Mutating a nanobody against 7,8-dihydroneopterin aldolase

The target was 7,8-dihydroneopterin aldolase from Acidihalobacter.

Target sequence: MDTVFIRGLRVETRIGVYSWERRIRQILRVDVELASDNARAATSEDIADTVNYAEVADRLHALGVAQDWTLVESYAERAAATILDEFDTPWVRIAVTKEVRLPQRTEVGVVIERGRHPGASA

Starting nanobody, numbered sequentially along the chain: QVQLVESGGGLVQAGGSLRLSCAASGSISNIVLTGWYRQAPGKQRELVAAIFSDGDTLYADSVKGRFTISRDNAKNTVYLQMNSLKPGDTAVYYCNLVKRSGGDYPDYWGQGTQVTVSS

Folding the sequences together gives this model.
Amino acid sequence: MDTVFIRGLRVETRIGVYSWERRIRQILRVDVELASDNARAATSEDIADTVNYAEVADRLHALGVAQDWTLVESYAERAAATILDEFDTPWVRIAVTKEVRLPQRTEVGVVIERGRHPGASA
Amino acid sequence: QVQLVESGGGLVQAGGSLRLSCAASGSISNIVLTGWYRQAPGKQRELVAAIFSDGDTLYADSVKGRFTISRDNAKNTVYLQMNSLKPGDTAVYYCNLVKRSGGDYPDYWGQGTQVTVSS
């Protein structure tokens, strides 16, 4: 089974282990890959036969503003669970990237996979 | 330890300008950011502007285009230039400095300076 992706999704949130981090608005970069039947969607040309990535993006934006976050891991876990629970896909990979100053600008983040990968043998 | 002294507050007519200063002294190495917060009576303290050690700045939406934060490293002083002031900008303004110390990020606050904008 093929995948579809969203890359470079900007999610506004307040995130960090330190109180000063949660006092400022930050942008996470979220990259999502979902299992999808791309061959079926290509044949039917029906949006009902593919994952609605606009709705996925809206849901991930909403999740980011719904609460303050401490760990990028927690956001990623909740995002993956949300996608598997609310969208018709058996598998998701999510990368969540946060820019930090250590003391130079650098990017830190996590990549998680949840569900059953479409290419795996049953 | 870090001491922060704010100055430049006062009474100003709507549409006018003020410049706030925050002078830092003491153990001021490894600064991450210096920022300005404000608190009006009965309201929560809110971020107004911050400047990071690398020179990046950020602003609350309510002050973008009107306020400018800047830094003079020779004087260890951060400024908030406030233009086009509105009665809604009336608050006590606090300076905040965050530094890195070991594995921790202690922050320090000034005593506050009153800004009052009359109509």

All structures and binding outcomes here were computed, not measured.

The first step was I31L/D107E. The nanobody's Ile31, in CDR1, had no consistent contact, while its CDR3 Asp107 formed a salt bridge with the target's Arg23. The pair was predicted to boost binding greatly and became the current lead. Leu31 only grazed the target's Pro103, but Glu107 kept the bridge and also reached the target's Ser19 and Trp20. Glutamate's extra length may have helped, though neither mutation was tried alone.

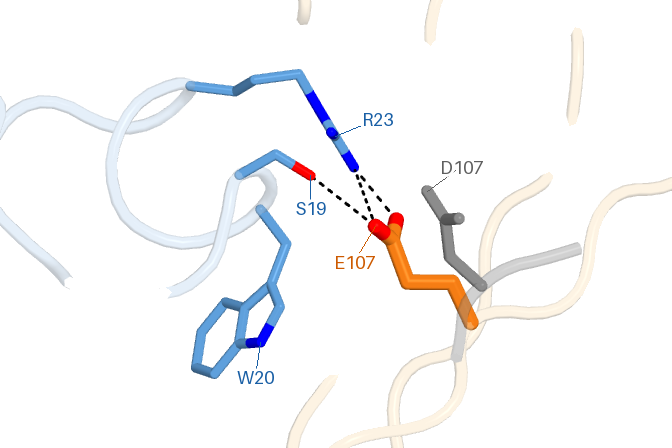
D107E beside the target's Ser19, Trp20 and Arg23, with the old side chain gray, the new one orange and target residues blue. These views use one predicted model apiece and draw its polar contacts as dashes; only those that persist from model to model count as bonds in the text.

Next came D56V/Y105R. In CDR2, Asp56 had paired with the target's Arg101 and Arg105; in CDR3, Tyr105 had lain against the target's Tyr18 and Trp20 and hydrogen-bonded to its Arg101 backbone. The modelled interaction got much weaker, and no reliable placement emerged. Removing an acid and adding a positive charge near target arginines probably hurt, as might losing the ring.

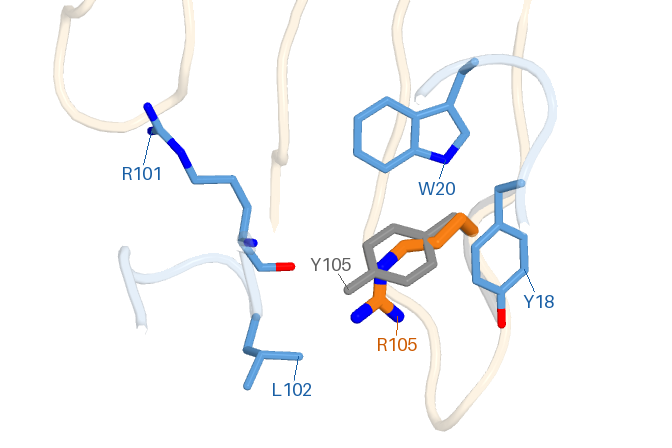
Y105R laid onto the earlier pose, near the target's Tyr18, Trp20, Arg101 and Leu102.

S53G/R100K altered CDR2 Ser53 and CDR3 Arg100, which had brushed the target's Pro103 and Leu102, respectively. Predicted binding was essentially unchanged, so the current lead stayed. Gly53 made no lasting contact, and Lys100 rested on the target's Pro103. Both original side chains had been peripheral, which may explain the tolerance.

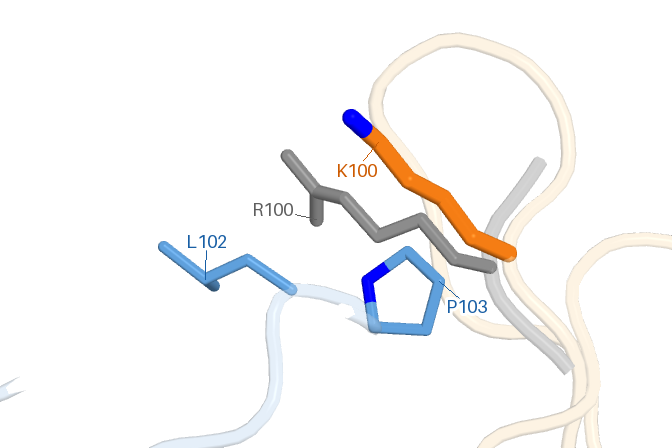
R100K with the target's Leu102 and Pro103.

V32L/L33F enlarged neighbouring CDR1 residues. Both had touched the target's Trp20, and Val32 also met its Arg101 and Pro103. This step was predicted to diminish binding sharply, leaving the nanobody without a dependable pose. There may have been too little room around the tryptophan for one or both larger side chains.

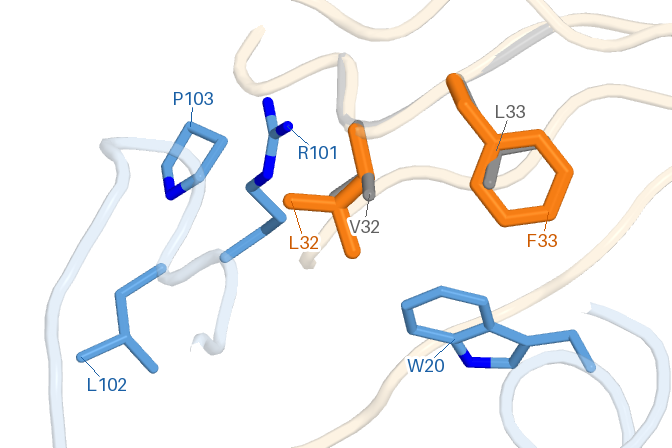
V32L/L33F laid onto the earlier pose, near the target's Trp20, Arg101, Leu102 and Pro103.

R100P then replaced, on its own, the arginine that skimmed the target's Leu102. The modelled interaction got weaker, and the mutation was dropped. Pro100 made only glancing contact with the target's Pro103. Some contacts appeared elsewhere, but the nanobody's Asn30, Val32 and Gly103 each lost one. Proline restricts the backbone and may have reshaped CDR3.

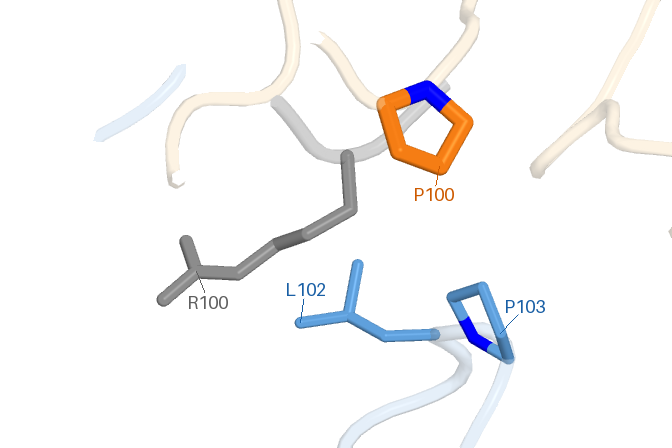
R100P with the target's Leu102 and Pro103.

In L31Y/D56Y, tyrosines replaced the leucine at the edge of the target's Pro103 and the aspartate bridging its Arg101 and Arg105. The combination was predicted to diminish binding. Tyr31 found no stable partner, Tyr56 leaned on the target's Arg101, and the nanobody's Asp54 also lost its bridge to the target's Arg105. A ring can pack against arginine but cannot balance its charge, a plausible cost here.

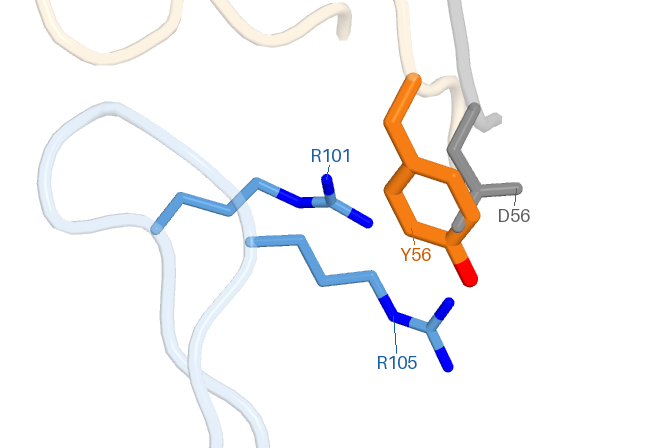
D56Y with the target's Arg101 and Arg105.

D54L/Y105T changed the other CDR2 aspartate paired with those target arginines, along with the tyrosine on the target's Tyr18 and Trp20. The modelled interaction became weaker. Leu54 touched the target's Gln104 instead, while Thr105 kept both aromatic partners and hydrogen-bonded to Trp20. The lost salt bridges or the smaller side chain at 105 could have been responsible.

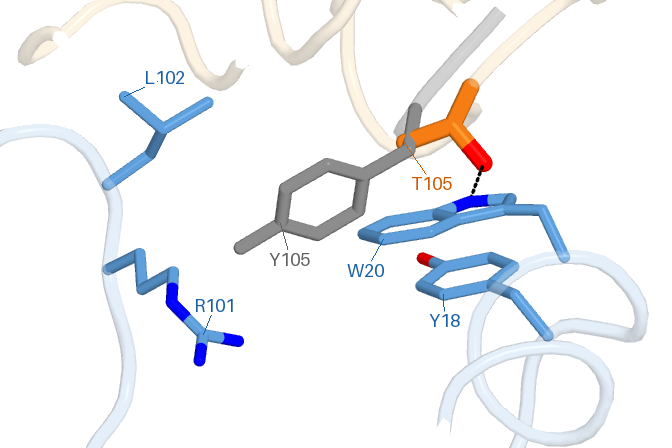
Y105T with the target's Tyr18, Trp20, Arg101 and Leu102.

The following step, L58D/V98L, involved CDR2 Leu58, which had rested on the target's Ile24, and CDR3 Val98, which had rested on its Trp20. It was predicted to diminish binding severely. Asp58 scarcely reached the target's Ile24 and Arg25. Leu98 still met the tryptophan, but the nanobody's Glu107 no longer did. Lost hydrophobic packing at 58 and crowding at 98 were both possible causes.

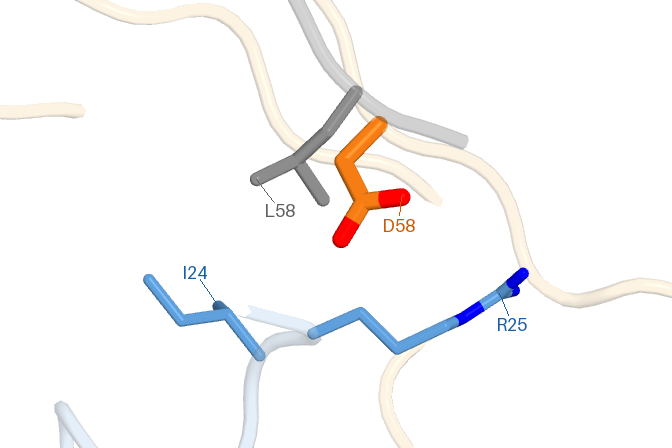
L58D with the target's Ile24 and Arg25.

N96I/V98L combined the same mutation of the valine on the target's Trp20 with one at CDR3 Asn96, which lightly touched the target's Arg23. Here the modelled interaction got far weaker, with no trustworthy pose. Two large setbacks now shared Leu98, casting suspicion on it without isolating it. Isoleucine also placed a nonpolar group near the target's charged arginine.

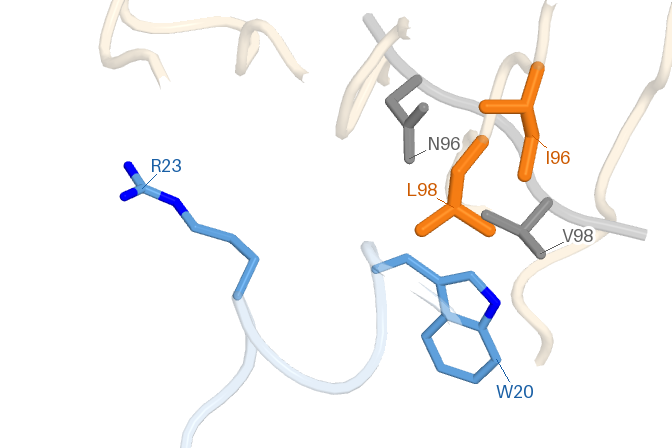
N96I/V98L with the target's Trp20 and Arg23.

F52Y added a hydroxyl to the CDR2 ring that lay against the target's Arg101. It was predicted to boost binding and joined the current lead. Tyr52 kept that packing, and the nanobody's Asp104 gained a hydrogen bond to the target's Tyr18, while its Leu47 and Glu107 lost packing contacts. A more polar ring may suit an arginine neighbour, but the contacts did not clearly explain the gain.

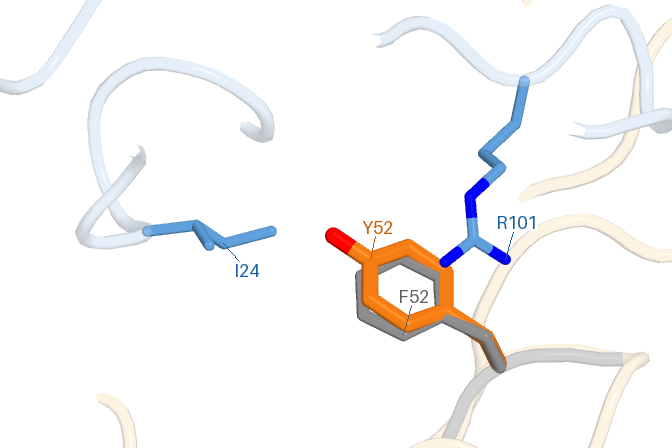
F52Y with the target's Ile24 and Arg101.

L33I/N96M followed. Leu33 had touched the target's Trp20 and Ile24, and Asn96 sat at the fringe of its Arg23. The modelled interaction weakened drastically, and no convincing placement was found. Both nonpolar replacements of Asn96 had now accompanied large losses, suggesting that a small polar residue suited the site, although each came with another mutation.

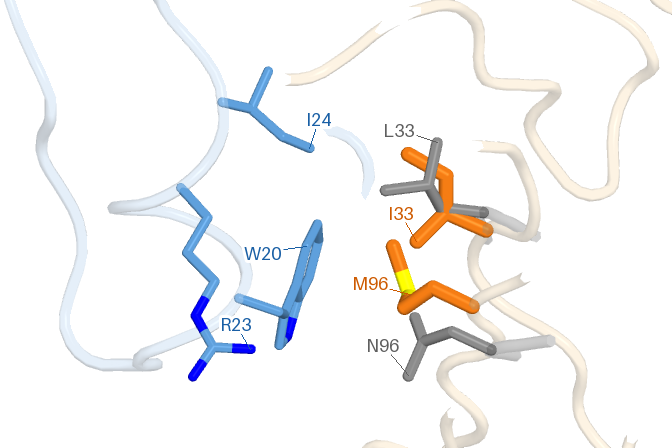
L33I/N96M with the target's Trp20, Arg23 and Ile24.

L33I/Y105F repeated the mutation of the leucine on the target's Trp20 and Ile24, and removed the hydroxyl from Tyr105, which contacted the target's Tyr18, Trp20 and Arg101 backbone. The modelled interaction got stronger, making this the current lead. Ile33 retained only the tryptophan contact. Phe105 gave up the hydrogen bond but packed against the target's Tyr18, Trp20 and Leu102, and the nanobody's Arg100 bonded to that leucine's backbone. A nonpolar ring plausibly suited this hydrophobic patch, though the credit could not be divided. Since Ile33 was tolerated here, Met96 looked the likelier cause of the previous loss.

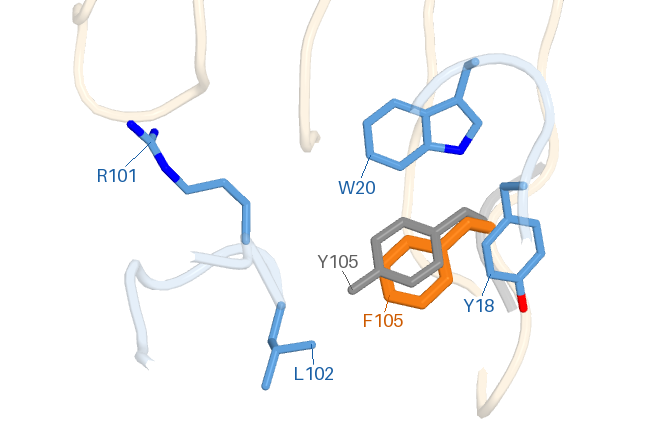
Y105F with the target's Tyr18, Trp20, Arg101 and Leu102.

F105L exchanged the ring lying on the target's Tyr18, Trp20 and Leu102 for a branched aliphatic side chain. A steep fall in binding was predicted. Leu105 held no persistent contact with the target. Hydrophobicity alone was apparently not enough, and the ring's broad, flat face probably mattered.

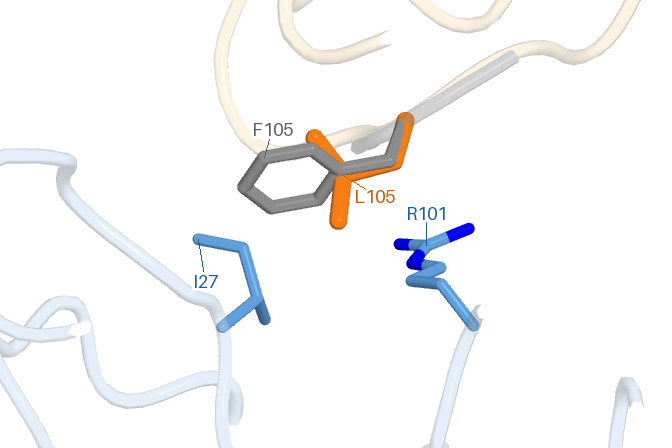
F105L with the old binder laid onto the new pose, near the target's Ile27 and Arg101.

V32D put an acid in place of the CDR1 valine that touched the target's Trp20 and Pro103. The modelled interaction got much weaker, and the pose became uncertain. Shielding a carboxylate from water between nonpolar rings is costly. Taken with the earlier leucine variant, this suggested a site for something both small and hydrophobic.

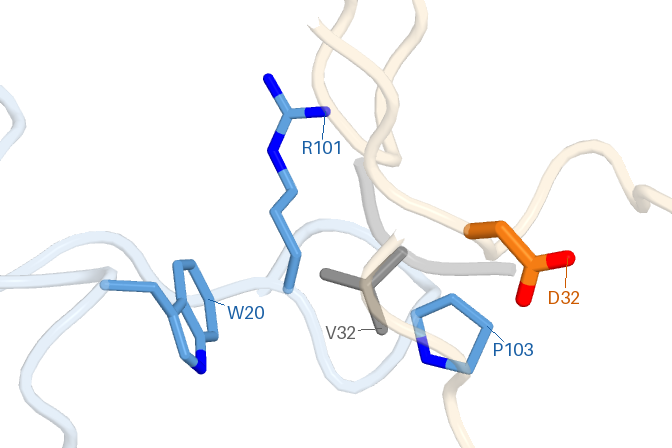
V32D laid onto the earlier pose, near the target's Trp20, Arg101 and Pro103.

R100P/F105A removed both the arginine bonded to the target's Leu102 backbone and the ring covering its Tyr18, Trp20 and Leu102. These mutations were predicted to diminish binding greatly, and no credible pose remained. Either could have contributed, since proline had already been unfavorable alone and alanine offered little packing surface.

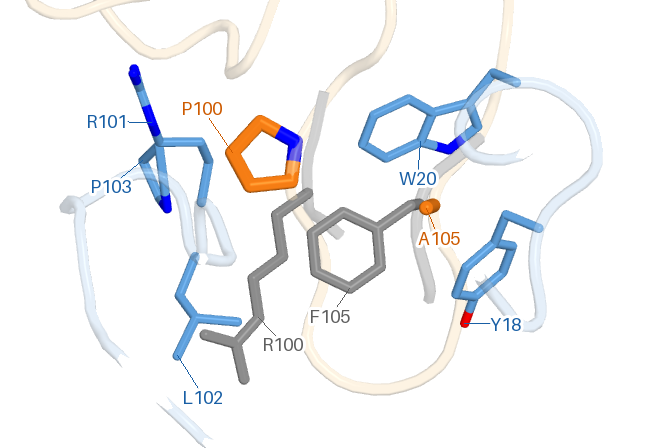
R100P/F105A laid onto the earlier pose, near the target's Tyr18, Trp20, Arg101, Leu102 and Pro103.

Y52V shortened the CDR2 side chain that rested on the target's Arg101. The modelled interaction became far weaker. Val52 had no regular contact, and the nanobody's Val32, Arg100 and Asp104 lost interactions too. The ring may therefore have helped seat the whole nanobody.

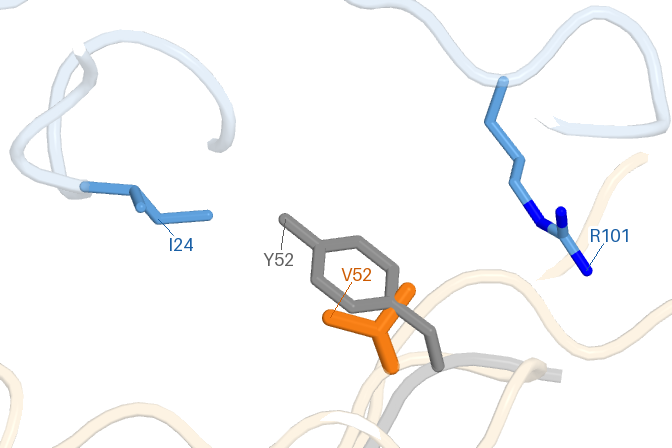
Y52V with the target's Ile24 and Arg101.

The best design overall carried I31L/L33I/F52Y/Y105F/D107E. It had a confidently modelled interface and was predicted to bind much more strongly than the starting nanobody.

Final sequence: QVQLVESGGGLVQAGGSLRLSCAASGSISNLVITGWYRQAPGKQRELVAAIYSDGDTLYADSVKGRFTISRDNAKNTVYLQMNSLKPGDTAVYYCNLVKRSGGDFPEYWGQGTQVTVSS

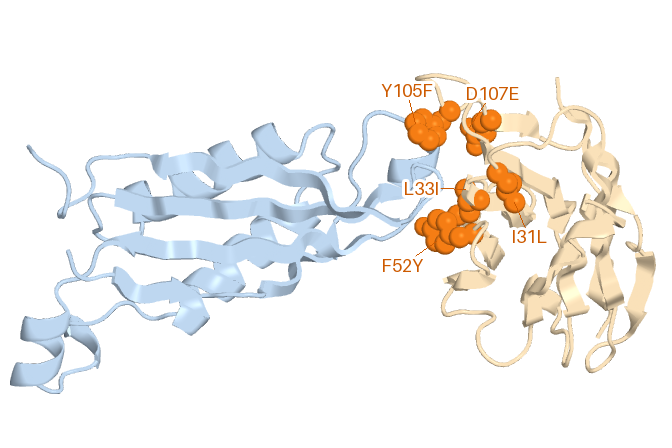
The final complex, with the target pale blue, the nanobody pale orange and side chains that differ from the start as orange spheres.

Against this target, the predictions favored surrounding its Trp20 with compact hydrophobic side chains at nanobody positions 32, 33 and 98, and covering its Tyr18, Trp20 and Leu102 with an aromatic ring at 105, phenylalanine in the best design. They also favored a ring at nanobody position 52, preferably tyrosine, against the target's Arg101, and leucine at 58 against its Ile24.

The target's arginines were best served by acids: nanobody Asp54 and Asp56 for Arg101 and Arg105, and Glu107 for Arg23. The nanobody's framework added Tyr37 and Trp109 against the target's Arg23 and Asp61 against its Arg25, though these were never varied.

The predictions most directly disfavored charge at nanobody position 32, proline at 100, and replacing the rings at 52 or 105 with aliphatic side chains. Evidence from paired mutations alone also argued against extra bulk around the target's Trp20, nonpolar residues at nanobody position 96, and removing the CDR2 aspartates.